Researcher: The site on this target, a lysozyme, is chemically mixed. Helices offer nonpolar patches, acidic and basic side chains and histidines, while nearby loops expose backbone that can hydrogen-bond. A binder has to cover the greasy parts without burying a charge that lacks a partner. How much of that can a nanobody manage, and with which side chains? The two chains are numbered sequentially.
The target sequence is: MQISEKGLAKLKGYEGCSLTSYRCPAGVWTIGYGHTLGVKPGDAITEQQAEQFLLDDLAPVYITIEHNVKVKLTQGQFDALCSFIFNCGAGAFVRSTLLKKLNAGDYNGAANEFMRWNMAGGRILPGLDARRASEKTMFLS
The starting nanobody is: QVQLVESGGGLVQAGGSLRLSCAASGFTGDIDVMAWYRQAPGKEREWVAAILVFQDFTKYADSVKGRFTISRDNAKNTVYLQMNSLKPEDTAVYYCYVMSRGPYWGQGTQVTVSA

Co-folded model of the target and the binder:
């Protein structure tokens, strides 16, 4: 299963895109939707290239979902998990109550768990809160 | 500062073996996934092998299953790709990949398999 066009559009909206290279907080030259392979100062890419880099970066997310989720997923549920895992990390997902509830067949309980992942640096961030709400809506669609 | 350093590439005859390594350093968060991709000339990059670190679960692309083995050194944040029974179609640049709150890529190492 792969992210849908709708899911990809939402993920692109959350991650933001730079068509010219920049240094991320980890000190790594970065371009597109967080891509670091071969990026040099002054590099520029097209939107189509940025999208392809994002799609390439999602393969390990798909592997994480395939291995850990033991229930059927709708496309909206899959897309929401892709966005969540890309942002919060595969380890966070694997250890989450979200996954436990999902594998127990408690889809509504799993959906509510998205809202718990709204903090950075010990503070609730409105941007994360908005993203989790959108992912929850996608999960329930 | 995050760094991924690949090594072990080179020229080898068909049927031969190579071992790639990738040392990951500078990560402040947990490393969740380690993987290898490759890109042959004129082709799109393709995933080759992955390890889900916390679960010690490995997965392989069908084209390399039974010939390639991904492993990691628990103490060093280093991932390896043992490549056996190499074929000319395995010729590519091989890229290390790490997921830790987002994706990180190495610079790549060339593998060339001559007939």
């Amino acid at each position: 299963m792969q992210i849908s066009e709708k899911g990809l559009a939402k993920l692109k909206g959350y991650e933001g895109c730079s068509l010219t290279s920049y240094r991320c907080p980890a000190g790594v030259w970065t371009i597109g939707y967080g891509h670091t392979l071969g990026v040099k100062p002054g590099d520029a890419i097209t939107e189509q290239q940025a999208e392809q880099f994002l799609l390439d970066d999602l393969a390990p997310v798909y592997i994480t979902i395939e291995h850990n989720v033991k229930v059927k997923l709708t496309q909206g549920q899959f897309d929401a998990l892709c966005s969540f895992i890309f942002n919060c990390g595969a380890g966070a997902f694997v250890r989450s109550t979200l996954l436990k509830k999902l594998n127990a067949g408690d889809y509504n309980g799993a959906a509510n768990e998205f809202m718990r992942w709204n903090m950075a640096g010990g503070r609730i961030l409105p941007g994360l809160d908005a993203r989790r709400a959108s992912e929850k809506t996608m999960f329930l669609s | 500062q995050v760094q991924l350093v690949e090594s072990g590439g080179g020229l080898v005859q068909a049927g031969g073996s190579l071992r790639l390594s990738c040392a990951a350093s500078g990560f402040t968060g947990d490393i969740d996934v380690m993987a290898w991709y490759r890109q042959a000339p004129g082709k799109e990059r393709e995933w080759v092998a992955a390890i889900l670190v916390f679960q010690d679960f490995t997965k392989y692309a069908d084209s390399v299953k039974g010939r390639f083995t991904i492993s990691r050194d628990n103490a060093k944040n280093t991932v390896y790709l043992q490549m056996n029974s190499l074929k000319p179609e395995d010729t590519a640049v091989y890229y290390c990949y790490v997921m830790s709150r987002g994706p990180y890529w190495g610079q790549g190492t060339q593998v060339t398999v001559s007939a």

Modeller: One caution applies throughout: the structures and the changes in binding are both a model's computed output, and no experiment stands behind them. In the starting model, CDR2 lies over the target's I63, H67 and V94, CDR3 reaches its D57, P60 and F86, and CDR1 sits near its A90, G91 and R95. Each mutant is compared with the working design, meaning the best predicted so far.

Researcher: Take F57Y + P103R first. One edit adds a hydroxyl to a CDR2 ring, and the other puts a long, charged side chain in CDR3 in place of a proline. What happens?

Modeller: The pair is predicted to strengthen binding by a large margin, so both edits enter the working design. F57 packs on the target's H67, and Y57 does the same. P103 packs on the target's D57 and F86; R103 keeps F86 and adds a side-chain hydrogen bond to its backbone. Arginine's reach and polarity probably help, but the edits arrive together, so neither can claim the gain. It comes even though the binder's D30 loses its salt bridge with the target's R95.

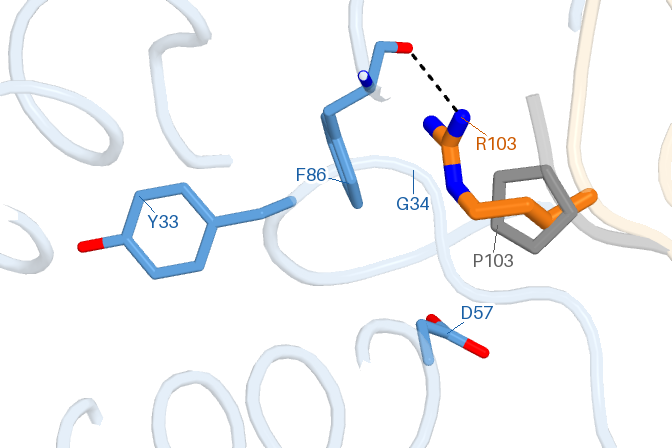
Close-up of P103R beside the target's D57 and F86, with the old side chain in gray, the new one in orange and the target's residues in blue. Here and below, any dashes link polar atoms that lie close in one sampled model; the text counts only contacts that most of the models share.

Researcher: Now D30R + R103N, which reverses a charge in CDR1 and removes one in CDR3.

Modeller: This mutant is predicted to weaken binding, and the working design stays as it is. D30 is only at the edge of contact with the target's R95, but R30 puts a second positive charge next to it, a likely source of repulsion. N103 packs on the target's D57 and gives up both the packing on F86 and the hydrogen bond to its backbone. The two effects can't be separated.

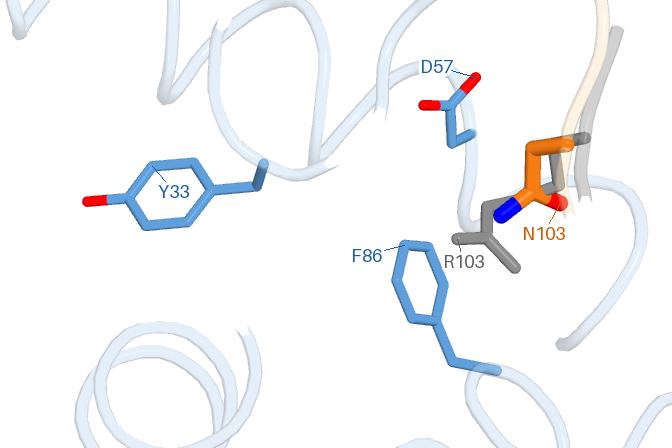
Close-up of R103N, with the target's D57 and F86 drawn.

Researcher: What about Q55R + Y57K? Both edits place a positive charge in CDR2.

Modeller: Binding is predicted to weaken greatly, so neither edit is kept. In the working design, Q55 packs on the target's H67, N68 and V94 and hydrogen-bonds to N68, while Y57 packs on H67. The model can't place either new side chain reliably, so there are no new contacts to read. One plausible factor is that lysine has no aromatic ring to offer H67.

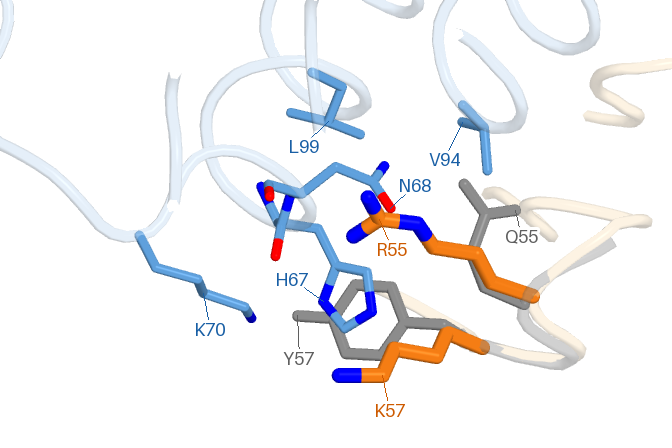
Q55R and Y57K laid onto the earlier design's pose, near the target's H67, N68 and V94.

Researcher: Consider F54I + S100Q: a ring becomes a branched aliphatic chain in CDR2, and a small polar residue in CDR3 becomes a longer one.

Modeller: Together they are predicted to strengthen binding, and both join the working design. F54 packs on the target's G91 and R95; I54 stays on G91 but trades R95 for V94. That puts aliphatic against aliphatic, which may suit this spot. Position 100 makes only marginal contact either way, with the target's G89 before and with G89 and A90 after. Y97 also regains a side-chain hydrogen bond to the backbone of the target's D57. The pairing still leaves the credit shared.

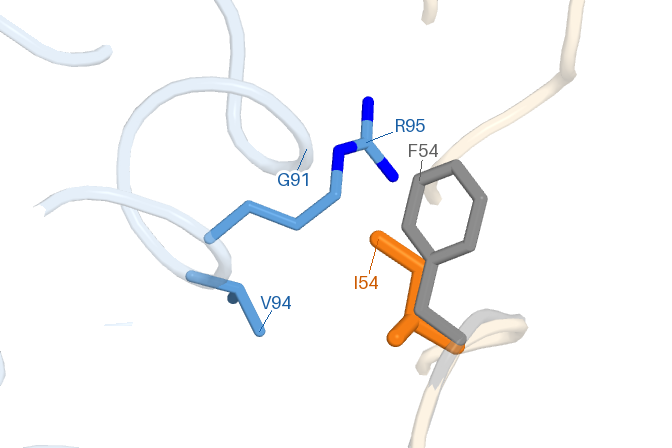
Close-up of F54I, with the target's G91, V94 and R95 drawn.

Researcher: Then I54K + R101Y, which brings a charge into CDR2 and swaps one for an aromatic in CDR3?

Modeller: That mutant is predicted to weaken binding severely, so the working design keeps I54 and R101. I54 packs on the target's G91 and V94, and R101's side chain hydrogen-bonds to the backbone of its N87. Neither replacement settles into a dependable position. A lysine amid nonpolar contacts, with the target's R95 nearby, is a reasonable suspect, but R101Y may matter just as much.

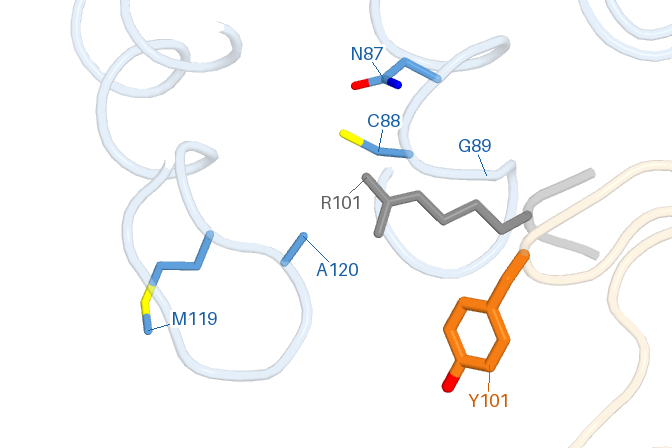
Close-up of R101Y, with the target's N87, C88 and G89 among the residues drawn.

Researcher: D32H + R103E changes charge in two loops, CDR1 and CDR3. How does it fare?

Modeller: Poorly: it is predicted to weaken binding by a wide margin, and neither edit is carried forward. D32 packs on the target's A90 and G91 and hydrogen-bonds to the backbone of G91. R103 packs on the target's D57 and F86 and hydrogen-bonds to the backbone of F86. Neither new side chain has a trustworthy placement. Glutamate would bring a negative charge towards the acidic D57, which could contribute.

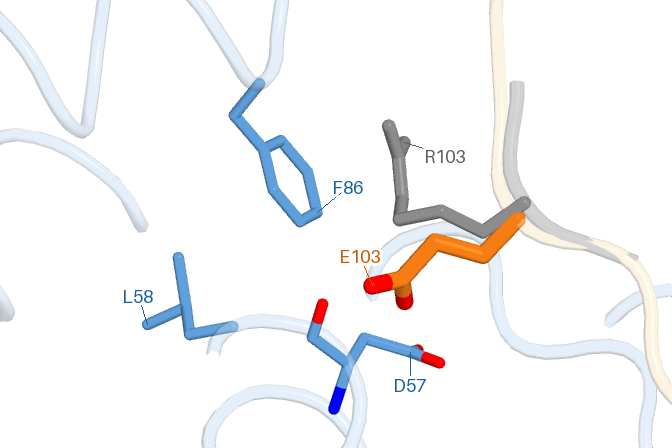
R103E laid onto the earlier design's pose, near the target's D57 and F86.

Researcher: Let me isolate one CDR2 position with Y57H. The ring stays aromatic but becomes smaller.

Modeller: Even alone, this edit is predicted to weaken binding strongly, so Y57 stays. The contacts don't explain why. Y57 packs on the target's H67; H57 packs there too and adds a hydrogen bond to it. Histidine's smaller ring may cover less surface, but that is only a guess.

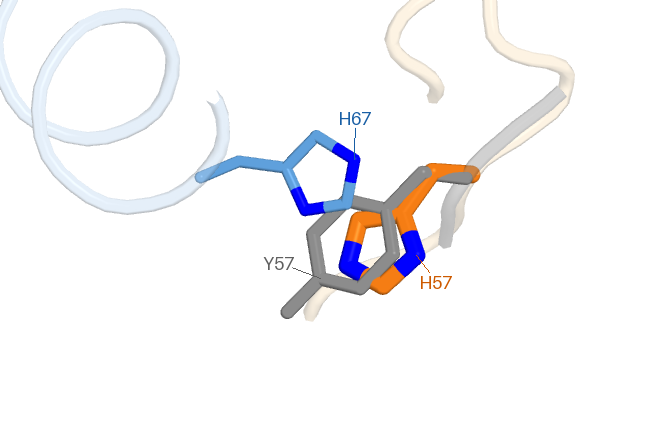
Close-up of Y57H, with the target's H67 drawn.

Researcher: And R103A + Y104Q, which trims one CDR3 side chain and takes the ring off its neighbour?

Modeller: It is predicted to weaken binding greatly, leaving the working design unchanged. A103 still packs on the target's D57 but loses F86 and the hydrogen bond to its backbone, as expected of so short a side chain. Y104 packs on the target's A26 and V28, whereas Q104 only grazes V28 and T36. Packing by L52 on the target's T64 and by Q55 on its H67 also goes. The blame can't be divided.

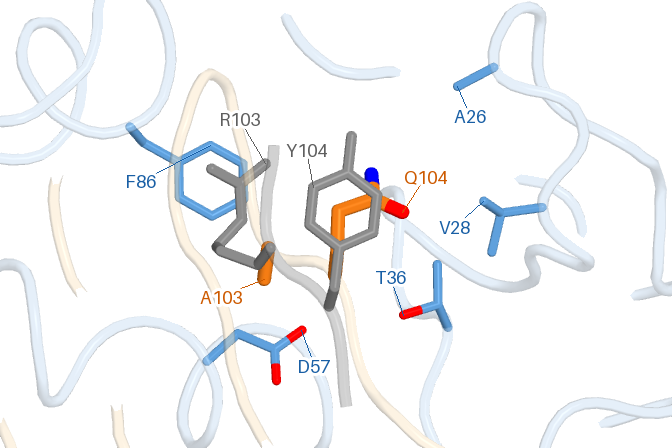
Close-up of R103A and Y104Q, with the target's A26, V28, T36, D57 and F86 drawn.

Researcher: I54A + Y104W shrinks a CDR2 side chain and enlarges a CDR3 ring. Does one offset the other?

Modeller: Not in the prediction, which has binding weaken by a large amount; both edits are dropped. A54 has no lasting contact with the target, while I54 packs on its G91 and V94. W104 keeps V28 but not A26. Y97 loses its hydrogen bond to the backbone of the target's D57, and V2 its packing on V28. New packing by Y37 on the target's D56 and by E44 on its Q52 doesn't make up for this. Alanine is probably too small to fill isoleucine's place, though the tryptophan may share the fault.

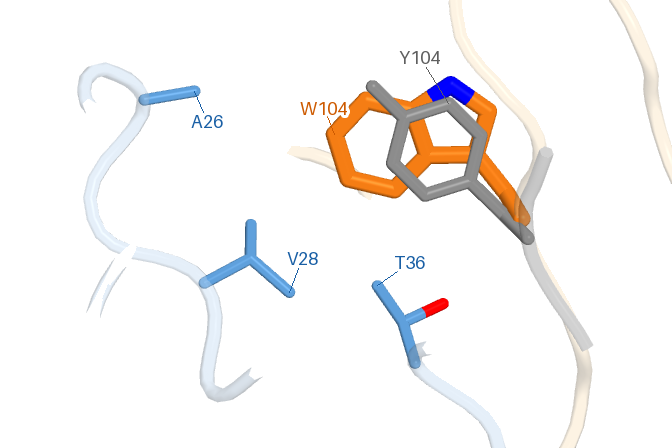
Close-up of Y104W, with the target's A26, V28 and T36 drawn.

Researcher: Next is D32N + I54E. CDR1 loses a charge while CDR2 gains one.

Modeller: Binding is again predicted to weaken markedly, and the working design stands. N32 still packs on the target's A90 and G91 but lacks D32's hydrogen bond to the backbone of G91. E54 forms a salt bridge with the target's R95, yet gives up G91 and V94. Perhaps the new ion pair can't repay the lost nonpolar packing, but D32N clouds that reading. Y104 also stops packing on the target's A26.

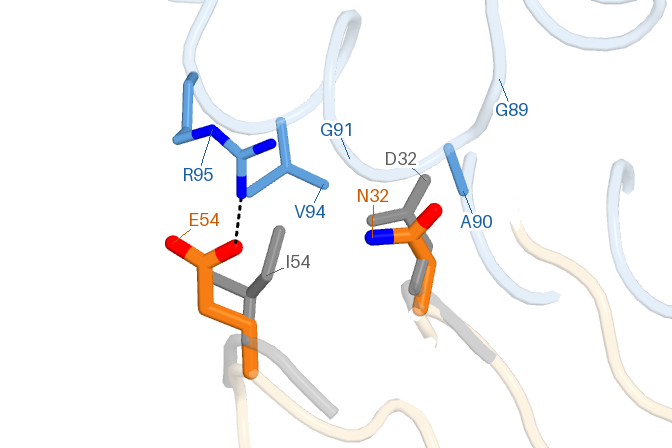
Close-up of D32N and I54E, with the target's A90, G91, V94 and R95 among the residues drawn.

Researcher: Back to a single edit at the CDR2 tyrosine: Y57S keeps a hydroxyl but removes the ring.

Modeller: The edit is predicted to weaken binding by a large margin, so the tyrosine remains. Y57 packs on the target's H67, while S57 can't be positioned with any certainty. Serine is small and has no ring to lay against the histidine, which probably matters.

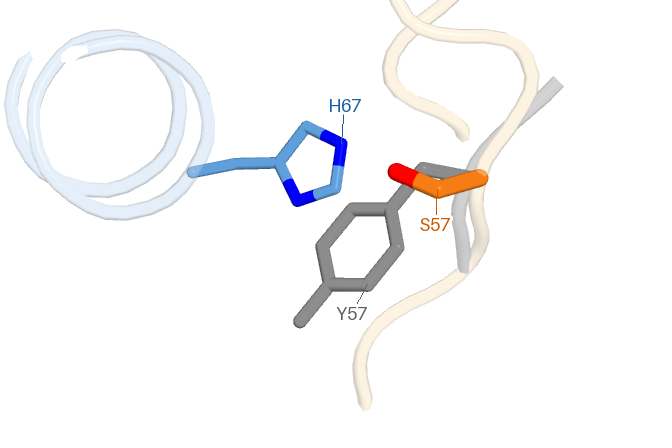
Y57S laid onto the earlier design's pose, near the target's H67.

Researcher: Is the CDR3 tyrosine equally sensitive? Y97T also keeps a hydroxyl and loses the ring.

Modeller: It appears so: this edit, too, is predicted to weaken binding severely on its own, and Y97 is retained. Y97 packs on the target's P60 and hydrogen-bonds to the backbone of its D57. No clear position emerges for T97. Threonine is shorter and not aromatic, so it is unlikely to fill the same space.

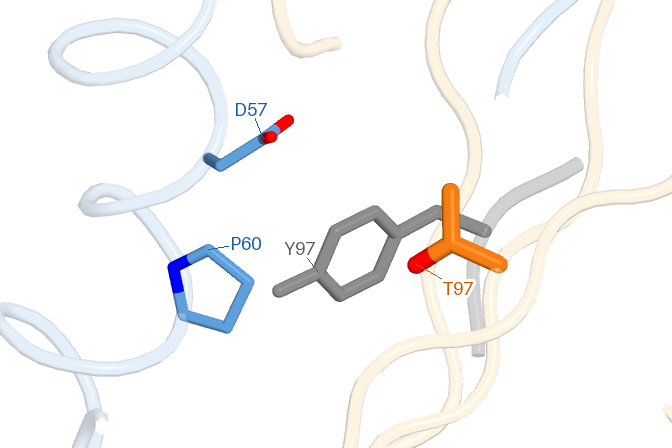
Close-up of Y97T, with the target's D57 and P60 drawn.

Researcher: Y57N + R103S puts small polar side chains in both CDR2 and CDR3.

Modeller: The mutant is predicted to weaken binding greatly, and neither edit is adopted. At stake are Y57's packing on the target's H67, and R103's packing on its D57 and F86 plus the hydrogen bond to F86's backbone. The model leaves both replacements unresolved. Both are smaller than what they replace, a likely handicap, but their effects are merged.

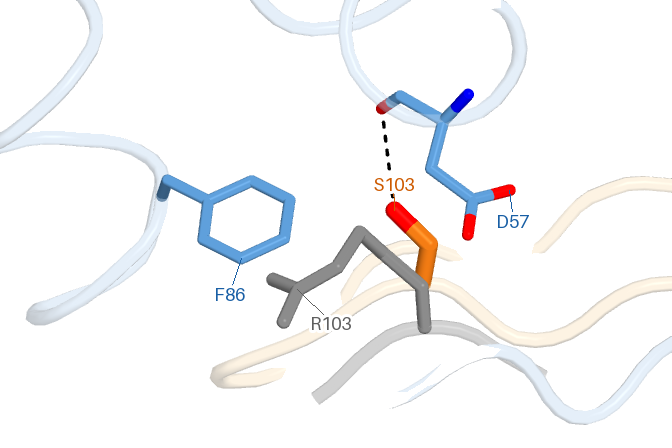
Close-up of R103S, with the target's D57 and F86 drawn.

Researcher: Does Y57E + R101V behave differently, with an acid in CDR2 and an aliphatic in CDR3?

Modeller: No, binding is predicted to weaken by a similarly large degree, so the working design holds. Y57 packs on the target's H67, and R101 hydrogen-bonds to the backbone of its N87. Neither new side chain is placed with confidence. Valine's side chain can't hydrogen-bond at all, which may be part of the loss.

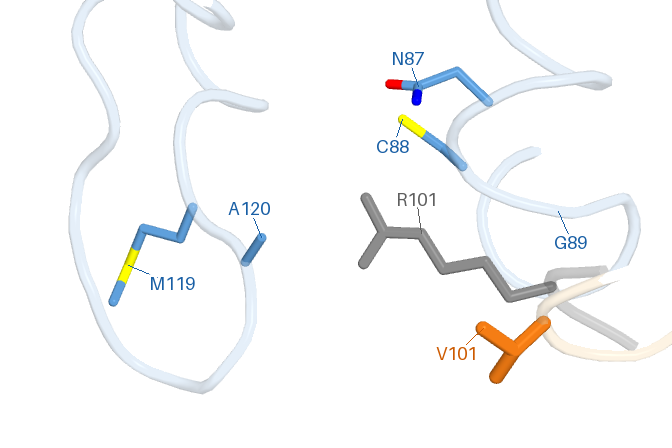
R101V laid onto the earlier design's pose, near the target's N87, C88 and G89.

Researcher: D32T + Y97I removes a charge from CDR1 and an aromatic from CDR3. What is the outcome?

Modeller: A large predicted weakening of binding, with both original residues kept. D32 packs on the target's A90 and G91 and hydrogen-bonds to G91's backbone; Y97 packs on the target's P60 and hydrogen-bonds to D57's backbone. The replacements have no settled positions. Isoleucine can't supply a side-chain hydrogen bond, a probable cost, but D32T is tested only alongside it.

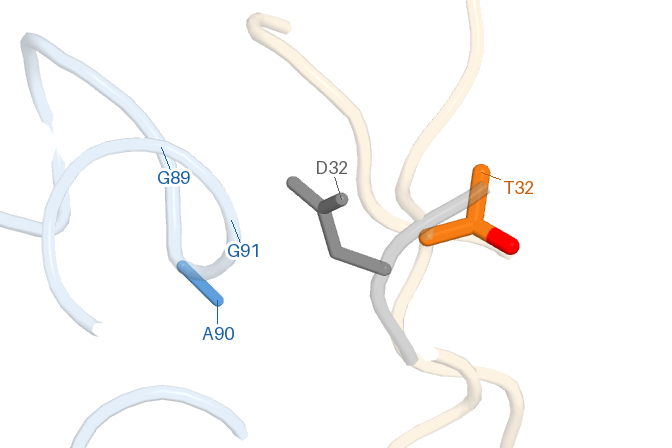
Close-up of D32T, with the target's A90 and G91 among the residues drawn.

Researcher: A50V is a small edit, adding a little aliphatic bulk at the start of CDR2.

Modeller: On its own it is predicted to strengthen binding, and V50 enters the working design. A50 hardly reaches the target's I63, while V50 packs on it, so the likely benefit is extra nonpolar contact. Q55 gains packing on the target's N68, and I54 gives up G91 while holding V94.

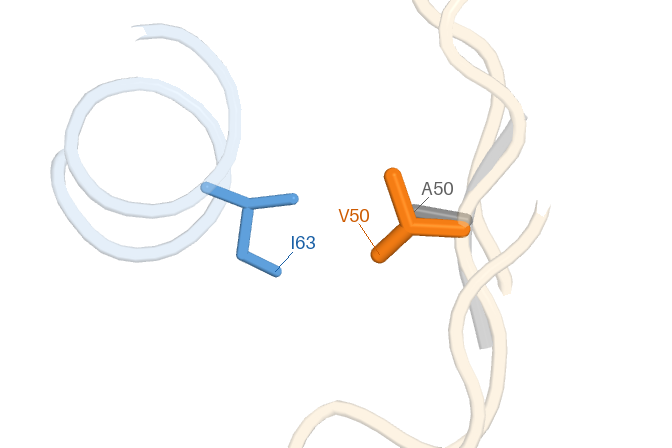
Close-up of A50V, with the target's I63 drawn.

Researcher: D30P + V50A takes that valine back out and removes the acid from CDR1.

Modeller: This combination is predicted to weaken binding, so both D30 and V50 stay. A50 loses the packing on the target's I63, in line with the gain predicted when valine went in. P30 has no lasting contact, whereas D30 makes a salt bridge with the target's R95 that uncharged proline can't replace. I54 recovers G91, but Q55 loses its packing on N68. How much D30P adds to the loss is unknown.

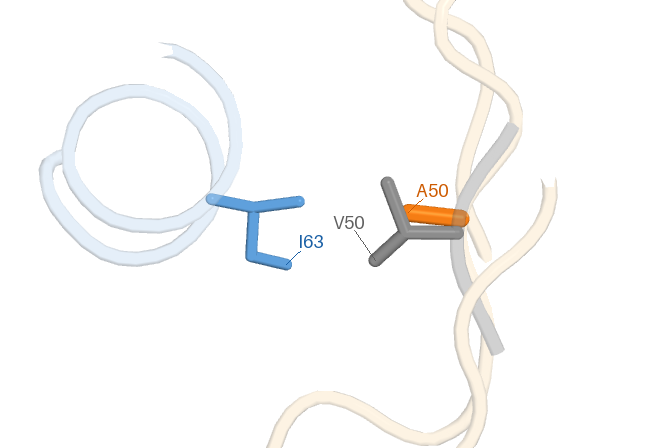
Close-up of V50A, with the target's I63 drawn.

Researcher: And Q55L, which trades a polar CDR2 side chain for a nonpolar one of similar size?

Modeller: Alone, it is predicted to weaken binding heavily, and Q55 is kept. Q55 packs on the target's H67, N68 and V94 and hydrogen-bonds to N68; L55 holds only V94. Leucine can't make that hydrogen bond, which probably accounts for part of the loss. D32 gains a hydrogen bond to the backbone of the target's A90, but M99 loses P60 and R101 loses its bond to N87's backbone.

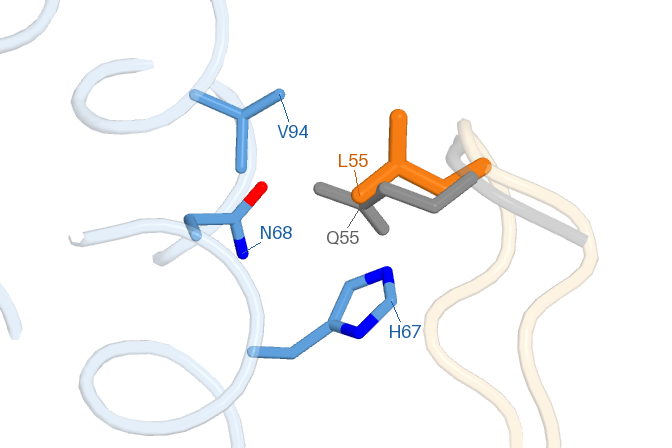
Close-up of Q55L, with the target's H67, N68 and V94 drawn.

Researcher: So which design comes out on top, and what does it carry?

Modeller: The best is the working design that took in A50V. It has A50V, F54I, F57Y, S100Q and P103R, and its binding is predicted to be far stronger than the starting nanobody's. Whether it binds in reality is unknown.
The final nanobody is: QVQLVESGGGLVQAGGSLRLSCAASGFTGDIDVMAWYRQAPGKEREWVAVILVIQDYTKYADSVKGRFTISRDNAKNTVYLQMNSLKPEDTAVYYCYVMQRGRYWGQGTQVTVSA

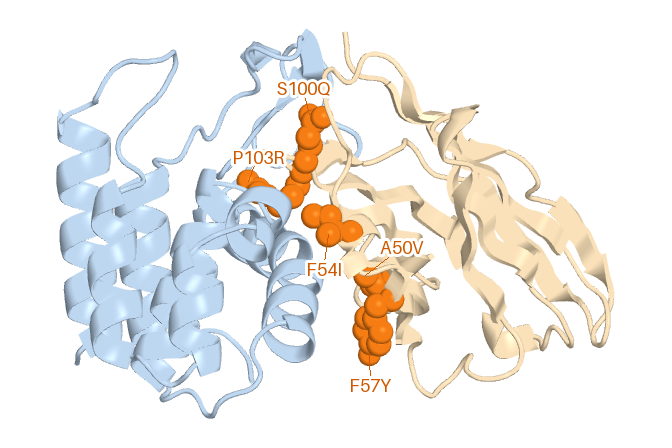
The whole final complex, with the target in pale blue, the nanobody in pale orange and the side chains that differ from the start as orange spheres.

Researcher: What, then, does this target want from a binder?

Modeller: The predictions favor a CDR2 that is mostly nonpolar with one well-placed polar group. Position 50 wants valine rather than alanine, to cover the target's I63. Position 54 favors isoleucine near V94; alanine, lysine and glutamate all fare badly there, though always with a second edit. Position 55 wants glutamine's mix of packing and hydrogen bonding. Position 57 wants tyrosine against H67: histidine and serine each fail alone, but tyrosine's edge over phenylalanine is never isolated.

In CDR3, Y97 is the clearest requirement, since threonine alone is predicted to cost a great deal. Arginine is favored at 103, as asparagine, alanine, serine and glutamate all appear in weaker mutants, but each has a partner edit. The same doubt covers keeping R101 and Y104.

In CDR1, the predictions favor aspartate at 32, facing the backbone around G91, and at 30, near R95. Those edits are also tested only in pairs.

What to avoid is a positive charge near R95, a small side chain where an aromatic covers H67 or P60, and the assumption that one new polar contact pays for lost packing: H57 and E54 both gain one, in mutants predicted to be much weaker.